# Redesigning a nanobody interface on a DUF4352 domain

The surface covered by the binder is a patch of β-strands with one loop beside it. Three strand segments contribute: E18 to K24, Y29 to I33, and A69 to I71. The loop adds S67 and G68. The patch is mixed in character. F22, I30, I33, A69, F70 and I71 offer apolar surface, Y29 adds an aromatic ring with a polar hydroxyl, and the charged residues E18, K24 and E31 sit among them.

The target is a DUF4352 domain-containing protein from Bacillaceae, and the binder is a nanobody with three variable loops, CDR1 to CDR3. Structures and outcomes here are computed, not measured: a structure prediction model places each binder, and its scoring of the interface decides how each mutation is judged. Whether any of these designs binds in reality is unknown.

Target sequence: MALKKYNSSNKEKKLTMEVHHFIKDNKVYIECIVTPDFQFNKGTTKKEGKGYLEVYNNGKKLDEFTSGAFILTNLPKGKNKIDIMLKYNDKSDYGLVKSFTVELD

Starting nanobody sequence: QVQLVESGGGLVQPGRSLRLSCAASGYDISDGYSAWYRQAPGKQRELVASIFNGDITDYADSVKGRFTISRDNGKNTVYLQMNSLKPEDTAVYYCNVGIKGYWGQGTQVTVSS

The predicted pose of the binder on its target:
Amino acid sequence: MALKKYNSSNKEKKLTMEVHHFIKDNKVYIECIVTPDFQFNKGTTKKEGKGYLEVYNNGKKLDEFTSGAFILTNLPKGKNKIDIMLKYNDKSDYGLVKSFTVELD
Amino acid sequence: QVQLVESGGGLVQPGRSLRLSCAASGYDISDGYSAWYRQAPGKQRELVASIFNGDITDYADSVKGRFTISRDNGKNTVYLQMNSLKPEDTAVYYCNVGIKGYWGQGTQVTVSS
Repeated sequence: MALKKYNSSNKEKKLTMEVHHFIKDNKVYIECIVTPDFQFNKGTTKKEGKGYLEVYNNGKKLDEFTSGAFILTNLPKGKNKIDIMLKYNDKSDYGLVKSFTVELD
Repeated sequence: QVQLVESGGGLVQPGRSLRLSCAASGYDISDGYSAWYRQAPGKQRELVASIFNGDITDYADSVKGRFTISRDNGKNTVYLQMNSLKPEDTAVYYCNVGIKGYWGQGTQVTVSS
């Protein structure tokens, strides 16, 4: 009977998140890439493979983004720890966080 | 697998125009970073034009007013419109997409009498 191996081949793929950045004119340019088959979107309903980003600076929530490409502006001088969290649209967590530090003049 | 295919280069006389295209596959260029660089013989590769999120653009001083970067998200393609070409624009032009930095193979632009 083929049913007992059935569910392992249909398991949902694990999402991974990559974050890349550069600094120009004291602004932080960010690309966040989530694979496989993920779409950033606006909404209020939890759906697998959909969501948005919450961004923190030195532990304080800075902004939310519904696109994987965005710019952080008006950051304070000195050391800034940036945390980027992937969220479902109902604000629950995917459990994916990426962090990096930038030094601004 | 990310592939970038540049096209539209060639040999042209000064004052003429060319339009470069960079078609991407395996990577969605929408909203992200895309750029054109060029490298003339014996020189370092230099940024010519870039576009980021919502059409935020930047240009090298030497090309401002003559070159225009644009993007067609539906075709997953970035363009460089090059007007009023000069001999000093002669170079290999490279497409660069993503902050991670994917590169095309380059297309030659030669501006000569």

Residues are numbered sequentially along each chain, not by an antibody scheme. Each design below mutates the parent sequence, meaning the best design so far.

## 1. Y to L at position 27, D to G at position 31

Both positions are in CDR1 of the binder. In the starting nanobody, Y27 hydrogen-bonds to target E31 and rests against target I33, while D31 only grazes S67 and A69. Leucine keeps some apolar bulk but loses the ring and hydroxyl; glycine removes a charged side chain altogether.

The double mutant is a far poorer predicted binder, so the parent sequence stays as it was. The model no longer gives a trustworthy placement, leaving no new contacts to read. Losing the tyrosine's polar and aromatic character may contribute, but the two mutations are not separated.

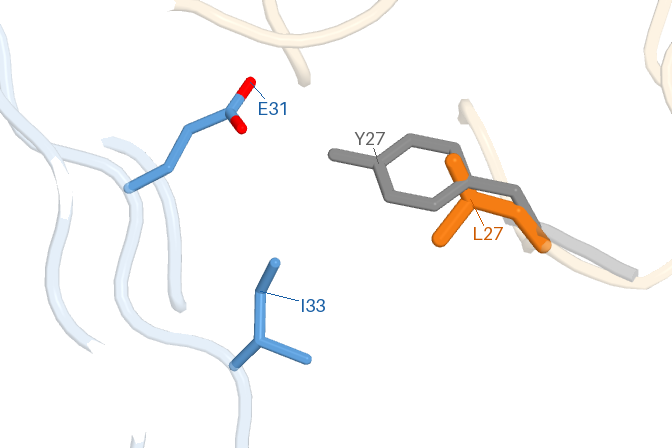
Close-up of Y to L at position 27, with the variant laid onto the earlier design's pose: old side chain gray, new one orange, target residues E31 and I33 blue. These views use one predicted model apiece and draw its polar contacts as dashes; the description keeps to bonds found in a majority of the models.

## 2. I to D at position 56

Position 56 is in CDR2. The parent isoleucine makes only a light contact with target I71, and target K24 and Y29 are also close to this part of the loop. The mutation exchanges an apolar side chain for a shorter, negatively charged one.

This design is a better predicted binder, and D56 is carried forward. The aspartate forms a salt bridge with K24, hydrogen-bonds to Y29 and also packs against Y29. A likely reason is charge: an acid suits a neighborhood containing a lysine and a tyrosine hydroxyl better than a lightly used apolar group does.

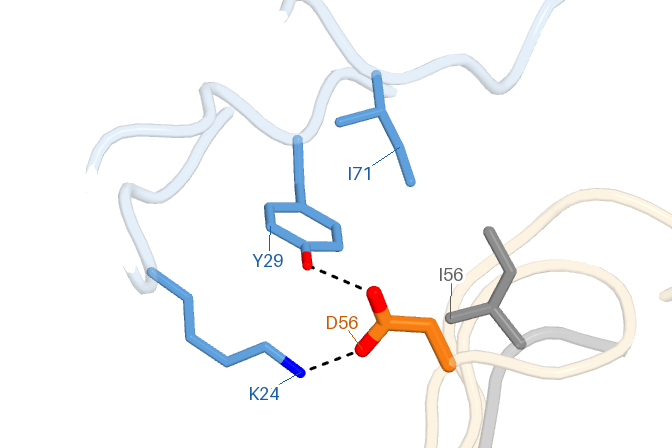
Close-up of I to D at position 56, with target residues K24, Y29 and I71.

## 3. D to R at position 56, K to R at position 100

In the parent sequence, D56 holds K24 through a salt bridge and contacts Y29 by hydrogen bonding and packing. K100, in CDR3, forms a salt bridge with target E18 and packs on H20. The first mutation reverses a charge; the second preserves one while changing the shape of the group that carries it.

The result is a far poorer predicted binder, and neither mutation is kept. No dependable pose emerges. Arginine at 56 would bring positive charge towards the positive K24, which is a plausible cause, although the change at 100 cannot be excluded.

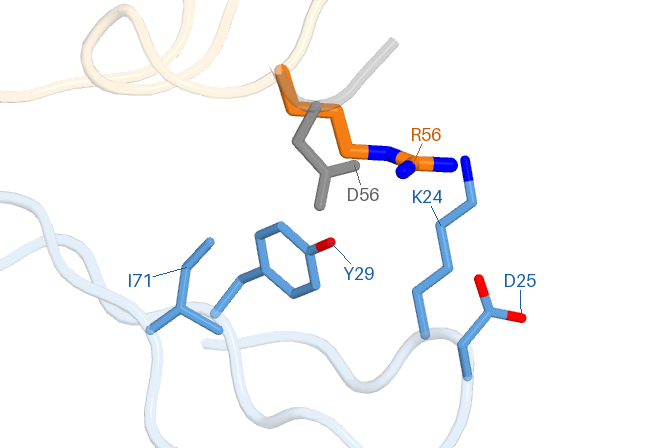
Close-up of D to R at position 56, with target residues K24, D25, Y29 and I71.

## 4. D to K at position 31

D31 sits in CDR1 beside the target loop, where it lightly touches S67 and A69. Lysine is longer and carries the opposite charge.

With this single mutation the design is a poorer predicted binder, and the parent sequence keeps D31. K31 makes the same slight contacts with S67 and A69 as the aspartate did. The contacts therefore do not explain the drop.

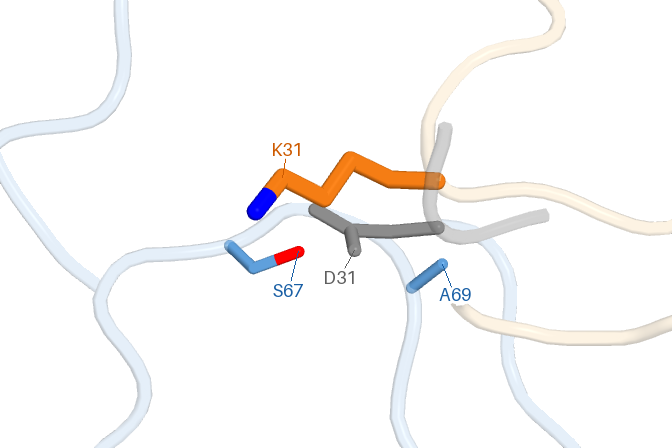
Close-up of D to K at position 31, with target residues S67 and A69.

## 5. N to D at position 53, G to K at position 98

N53 lies in CDR2 and has light contact with target A69, F70 and I71. G98 lies in CDR3 and just reaches E31. One mutation turns a neutral amide into an acid; the other puts a long, positively charged side chain where there was none.

Together they give a poorer predicted binder, and the parent sequence is retained. K98 does form a salt bridge with E31 and packs on E31 and I33, while F52 gains contacts with F22 and E31. Against this, D53 keeps only a light touch on A69, I99 no longer packs on I30, and K100 loses both its salt bridge with E18 and its packing on H20. The new charge pair may simply not repay those losses; which mutation matters more is unresolved.

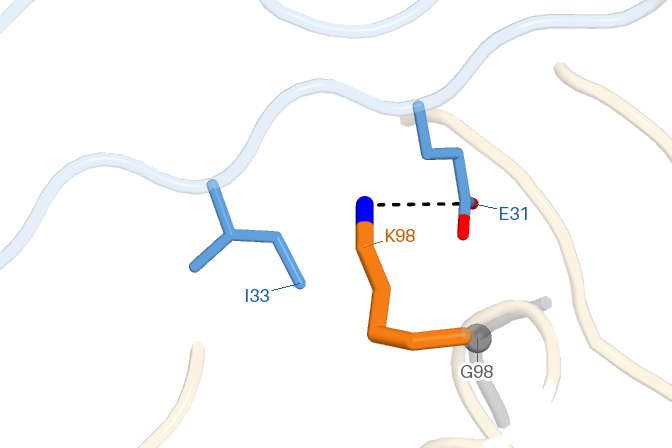
Close-up of G to K at position 98, with target residues E31 and I33.

## 6. I to K at position 99

I99 is a CDR3 residue with broad contacts: it packs on target H20, H21, F22, I30 and E31, and its backbone hydrogen-bonds to E31. Lysine is similar in reach but ends in a positive charge.

This is a far poorer predicted binder, and I99 remains. The model cannot place the variant with confidence, so its contacts are unknown. The likely problem is polarity, since a charged group is a poor replacement for an apolar one packed against F22 and I30, even with the acidic E31 nearby.

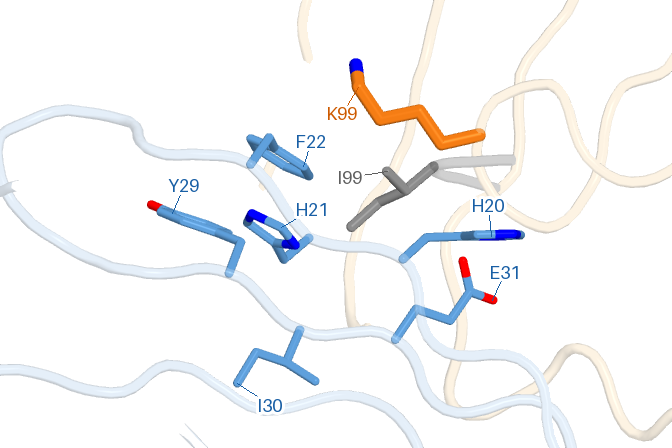
Close-up of I to K at position 99, with target residues H20, H21, F22, Y29, I30 and E31.

## 7. Y to V at position 33, F to L at position 52

Y33, in CDR1, packs on target F22 and makes a backbone hydrogen bond to E31. F52, in CDR2, covers Y29, A69, F70 and I71. Both mutations replace an aromatic side chain with a smaller aliphatic one.

A far poorer predicted binder results, and both aromatic residues stay. The predicted placement is too uncertain to interpret. Loss of aromatic surface is a reasonable suspicion, but this design cannot say which position accounts for it.

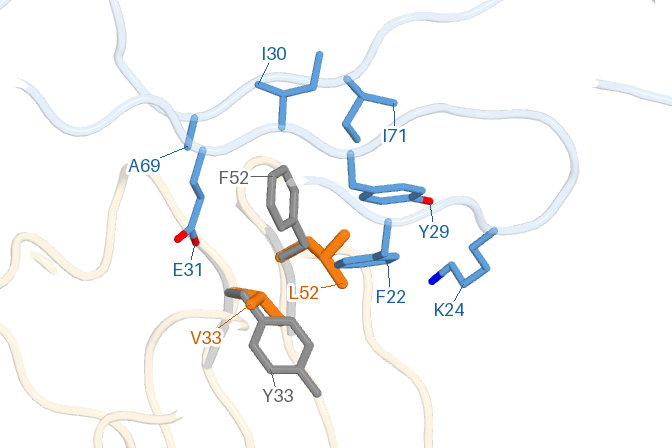
Close-up of F to L at position 52 and Y to V at position 33, with the variant laid onto the earlier design's pose and target residues F22, K24, Y29, I30, E31, A69 and I71.

## 8. D to E at position 58

D58, in CDR2, forms a salt bridge with target K24. Glutamate has the same charge on a side chain one carbon longer.

The change leaves a roughly equal predicted binder, and the parent sequence keeps D58. E58 also forms the salt bridge with K24. Retaining the negative charge probably matters more here than the small difference in length.

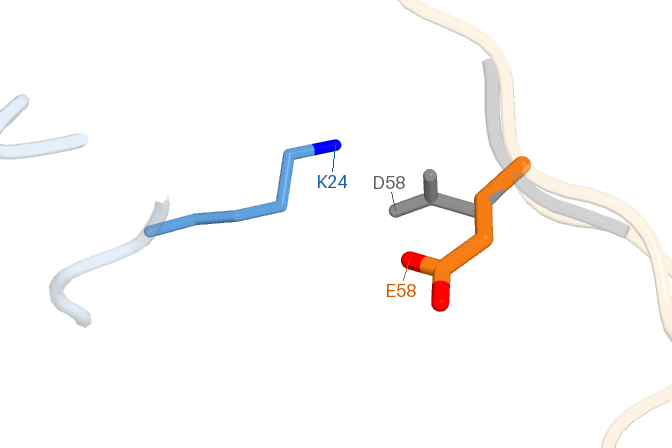
Close-up of D to E at position 58, with target residue K24.

## 9. Y to W at position 27

Y27 still hydrogen-bonds to E31 and packs on I33. Tryptophan is larger and remains aromatic, but it lacks the tyrosine hydroxyl.

The mutant is a better predicted binder, and W27 joins D56 in the parent sequence. The hydrogen bond to E31 disappears, while packing on I33 remains; elsewhere, D58 now packs on K24 as well. The larger aromatic surface against apolar I33 may outweigh the lost polar contact.

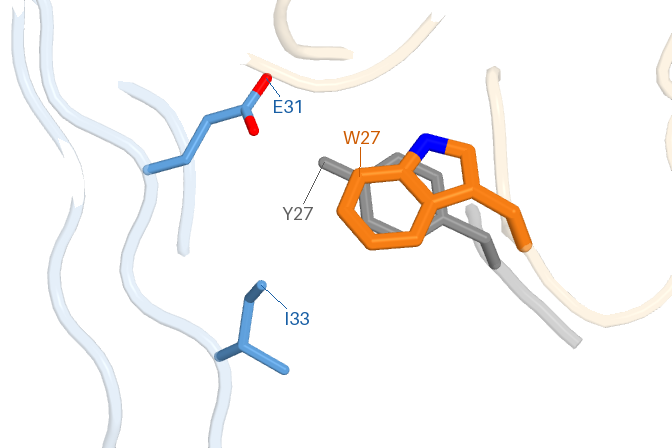
Close-up of Y to W at position 27, with target residues E31 and I33.

## 10. F to I at position 52

F52 packs on Y29, A69, F70 and I71. Isoleucine is also apolar, but smaller and without a ring.

On its own, this mutation makes a far poorer predicted binder, so F52 stays. I52 contacts the same four target residues, yet the surroundings change. D31 loses its hydrogen bond to S67 and its packing on A69, D56 loses its salt bridge with K24, and D58 comes near the like-charged target D25. L47, a framework residue, gains contact with K24. One possible reading is that the smaller side chain fills this apolar area less well and fails to support the contacts around it.

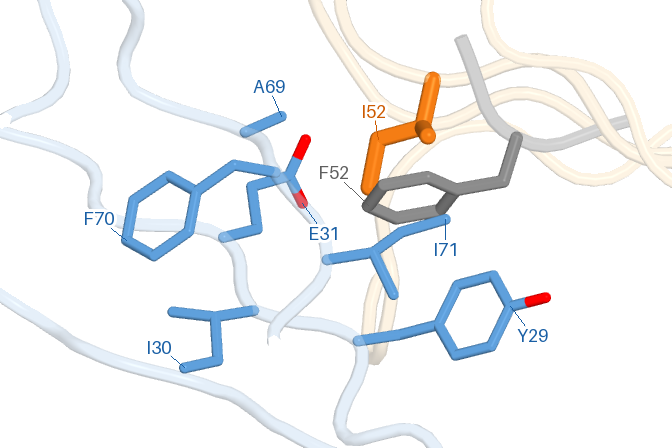
Close-up of F to I at position 52, with target residues Y29, I30, E31, A69, F70 and I71.

## 11. W to Y at position 27, D to T at position 56

W27 packs on I33, and D56 provides the salt bridge with K24 plus hydrogen bonding and packing to Y29. The first mutation restores the starting tyrosine; the second replaces an acid with a small, neutral, polar residue.

As a pair they produce a poorer predicted binder, and W27 and D56 are kept. Y27 regains its hydrogen bond to E31 but no longer packs on I33. T56 packs on Y29 without either polar contact. F52 gains E31, and D31 loses A69. Neutral threonine cannot replace the charge pairing with K24, a likely part of the loss, though the change at 27 may share in it.

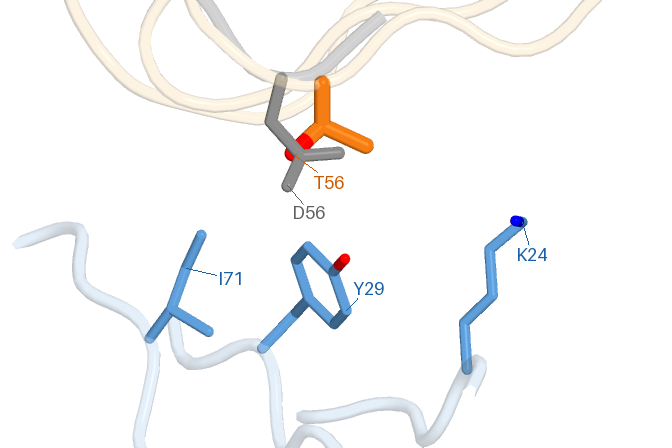
Close-up of D to T at position 56, with target residues K24, Y29 and I71.

## 12. D to Q at position 56, G to N at position 98

D56 again contributes its contacts with K24 and Y29, while G98 only skims E31. Glutamine is polar but uncharged, and asparagine gives position 98 a side chain.

The outcome is a far poorer predicted binder, and neither mutation is adopted. The whole binder shifts on the target. Q56 now packs on I71 instead of engaging K24 and Y29, and N98 packs on E31. L47 gains F22 and K24, and N53 gains S67, but D31 loses its contacts with S67 and A69, and D58 no longer packs on K24. Loss of the negative charge at 56 is a plausible factor, not an isolated one.

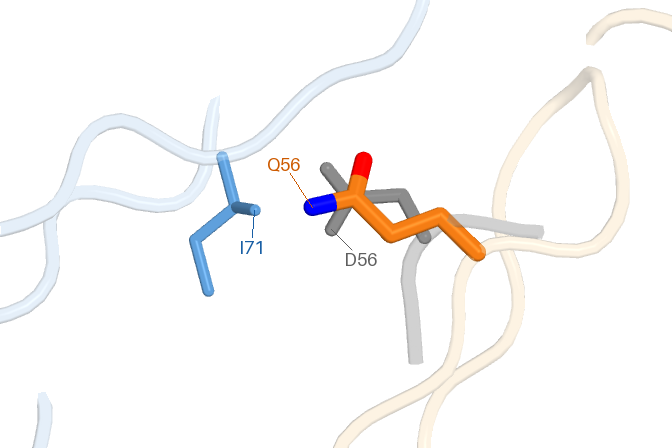
Close-up of D to Q at position 56, with the old binder laid onto the new pose and target residue I71.

## 13. Y to P at position 33

Y33 packs on F22 and hydrogen-bonds to E31 through its backbone. Proline removes the aromatic side chain and makes the local backbone more rigid.

This single mutation yields a far poorer predicted binder, leaving Y33 in place. The model offers no pose firm enough to describe. Losing the aromatic surface that meets F22 is a likely contributor.

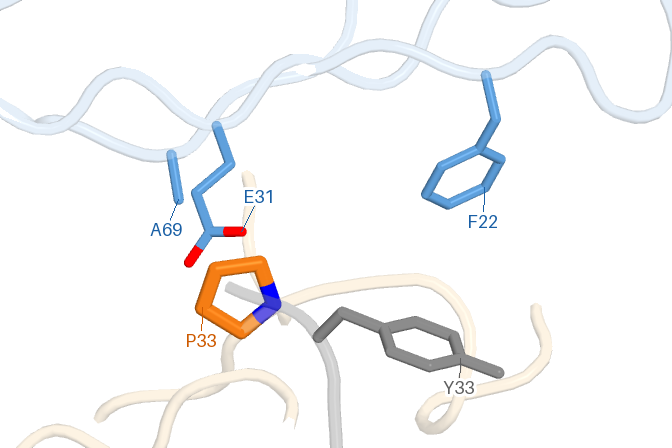
Close-up of Y to P at position 33, with target residues F22, E31 and A69.

## 14. G to T at position 32

G32, between D31 and Y33 in CDR1, lies close to target E31 and A69 with only marginal contact. Threonine adds a modest, branched side chain.

The design becomes a far poorer predicted binder, and the glycine is retained. T32 packs on E31, but three contacts vanish elsewhere: D31 on A69, D58 packing on K24, and the salt bridge between K100 and E18. The added bulk may be hard to accommodate in so close a position.

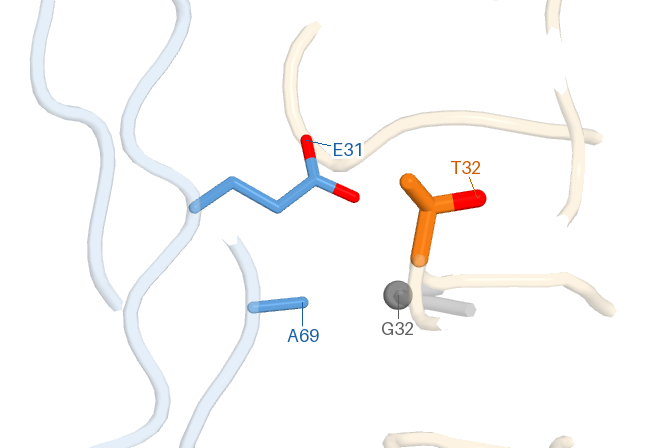
Close-up of G to T at position 32, with target residues E31 and A69.

## 15. Y to M at position 33, D to A at position 56

The parent residues are Y33, which meets F22 and E31, and D56, which engages K24 and Y29. Methionine is flexible and apolar but not aromatic; alanine has neither charge nor reach.

Combined, they make a far poorer predicted binder, and the parent sequence is unchanged. Its interface cannot be read reliably. Both the lost ring and the lost charge could plausibly hurt, and the design does not divide the effect between them.

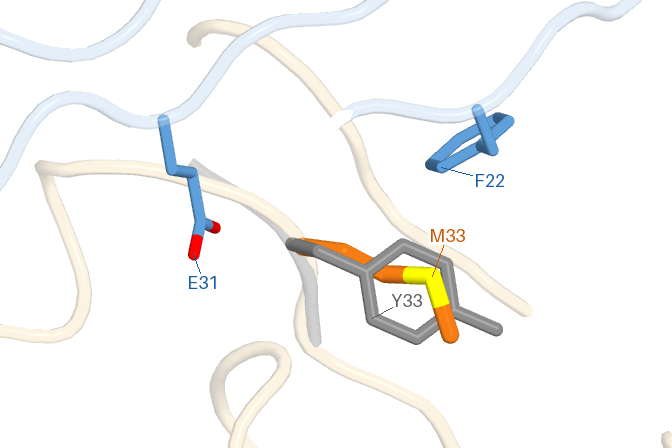
Close-up of Y to M at position 33, with the variant laid onto the earlier design's pose and target residues F22 and E31.

## 16. D to K at position 31, G to A at position 54

In the current parent sequence, D31 hydrogen-bonds to S67 and packs on A69. G54, in CDR2, has no lasting contact with the target. The mutations reverse the charge at 31 and add a methyl group at 54.

The pair gives a better predicted binder, and K31 and A54 are both carried forward. K31 keeps the packing on A69 but not the hydrogen bond to S67, and A54 still makes no lasting contact. These contacts do not account for the gain. Lysine at 31 had the opposite outcome alone in an earlier parent sequence, so either the changed background or A54 could matter.

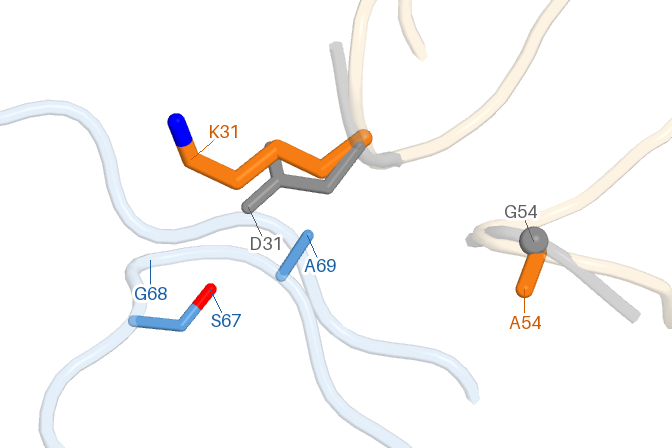
Close-up of D to K at position 31 and G to A at position 54, with target residues S67, G68 and A69.

## 17. K to Q at position 31

K31 packs on A69. Glutamine is neutral and somewhat shorter, but still polar.

The two versions are about equal as predicted binders, and K31 stays. Q31 packs on A69 and adds a hydrogen bond to S67. That extra bond brings no visible predicted benefit, which suggests that a positive charge is not essential here.

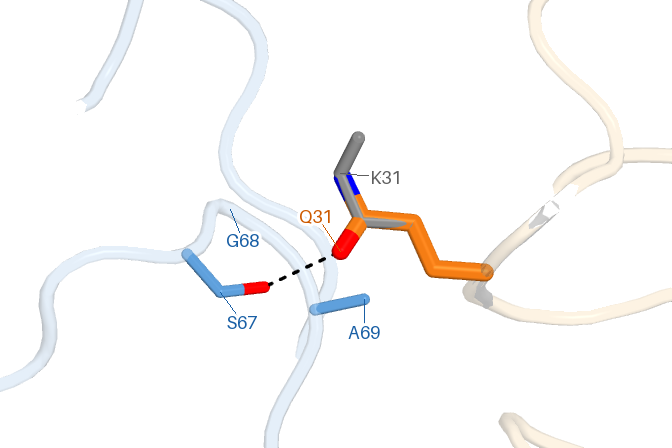
Close-up of K to Q at position 31, with target residues S67, G68 and A69.

## The best design

The best design overall is design 16, carrying W27, K31, A54 and D56. It is a far better predicted binder than the starting nanobody, with a confidently predicted interface.

Final nanobody sequence: QVQLVESGGGLVQPGRSLRLSCAASGWDISKGYSAWYRQAPGKQRELVASIFNADDTDYADSVKGRFTISRDNGKNTVYLQMNSLKPEDTAVYYCNVGIKGYWGQGTQVTVSS

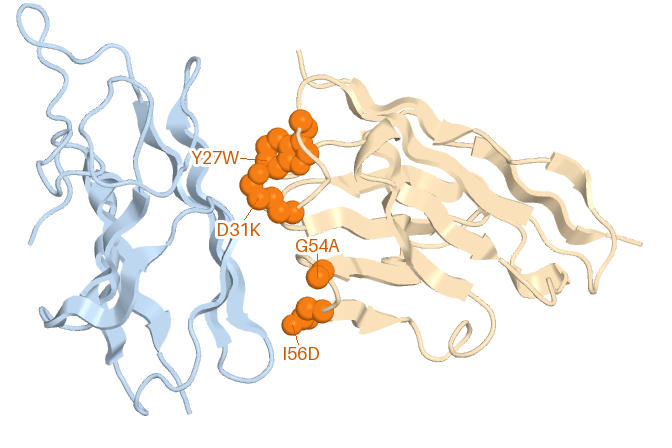
The whole final complex, with the target pale blue, the binder pale orange, and the side chains that differ from the start shown as orange spheres.

## What this target wants from a binder

The predictions favor an apolar and aromatic core flanked by matched charges. At position 52, phenylalanine covers Y29, A69, F70 and I71; isoleucine alone is far poorer, even though it touches the same residues. At 33, tyrosine meets F22, and every replacement tried fares far worse, with proline the only one tested alone. At 99, an apolar isoleucine suits the area around F22 and I30, where lysine does not. At 27, a large aromatic residue is favored against I33, with tryptophan ahead of tyrosine.

Around K24, the predictions favor negative charge. Aspartate at 56 improves on isoleucine, and arginine, threonine, glutamine and alanine all accompany losses, though always alongside a second mutation. At 58, aspartate and glutamate serve equally well. On the opposite side, K100 pairs with E18; arginine there was tried only in combination, so its own effect is unknown.

Some positions call for restraint. Glycine at 32 is favored over threonine. At 98, lysine and asparagine both appear in poorer designs, but never alone. N53 hydrogen-bonds to the backbone of A69 in the final design, and its one replacement, aspartate, was also part of a pair. Position 31 depends on context: lysine and glutamine are equivalent in the final background, while the separate value of alanine at 54 remains open.

The main things to avoid are positive charge facing K24, a charged side chain in place of I99, and shrinking the aromatic residues at the core. A new contact is also no guarantee: the salt bridge from K98 to E31 came with losses elsewhere, so a mutation is best judged by the whole predicted interface.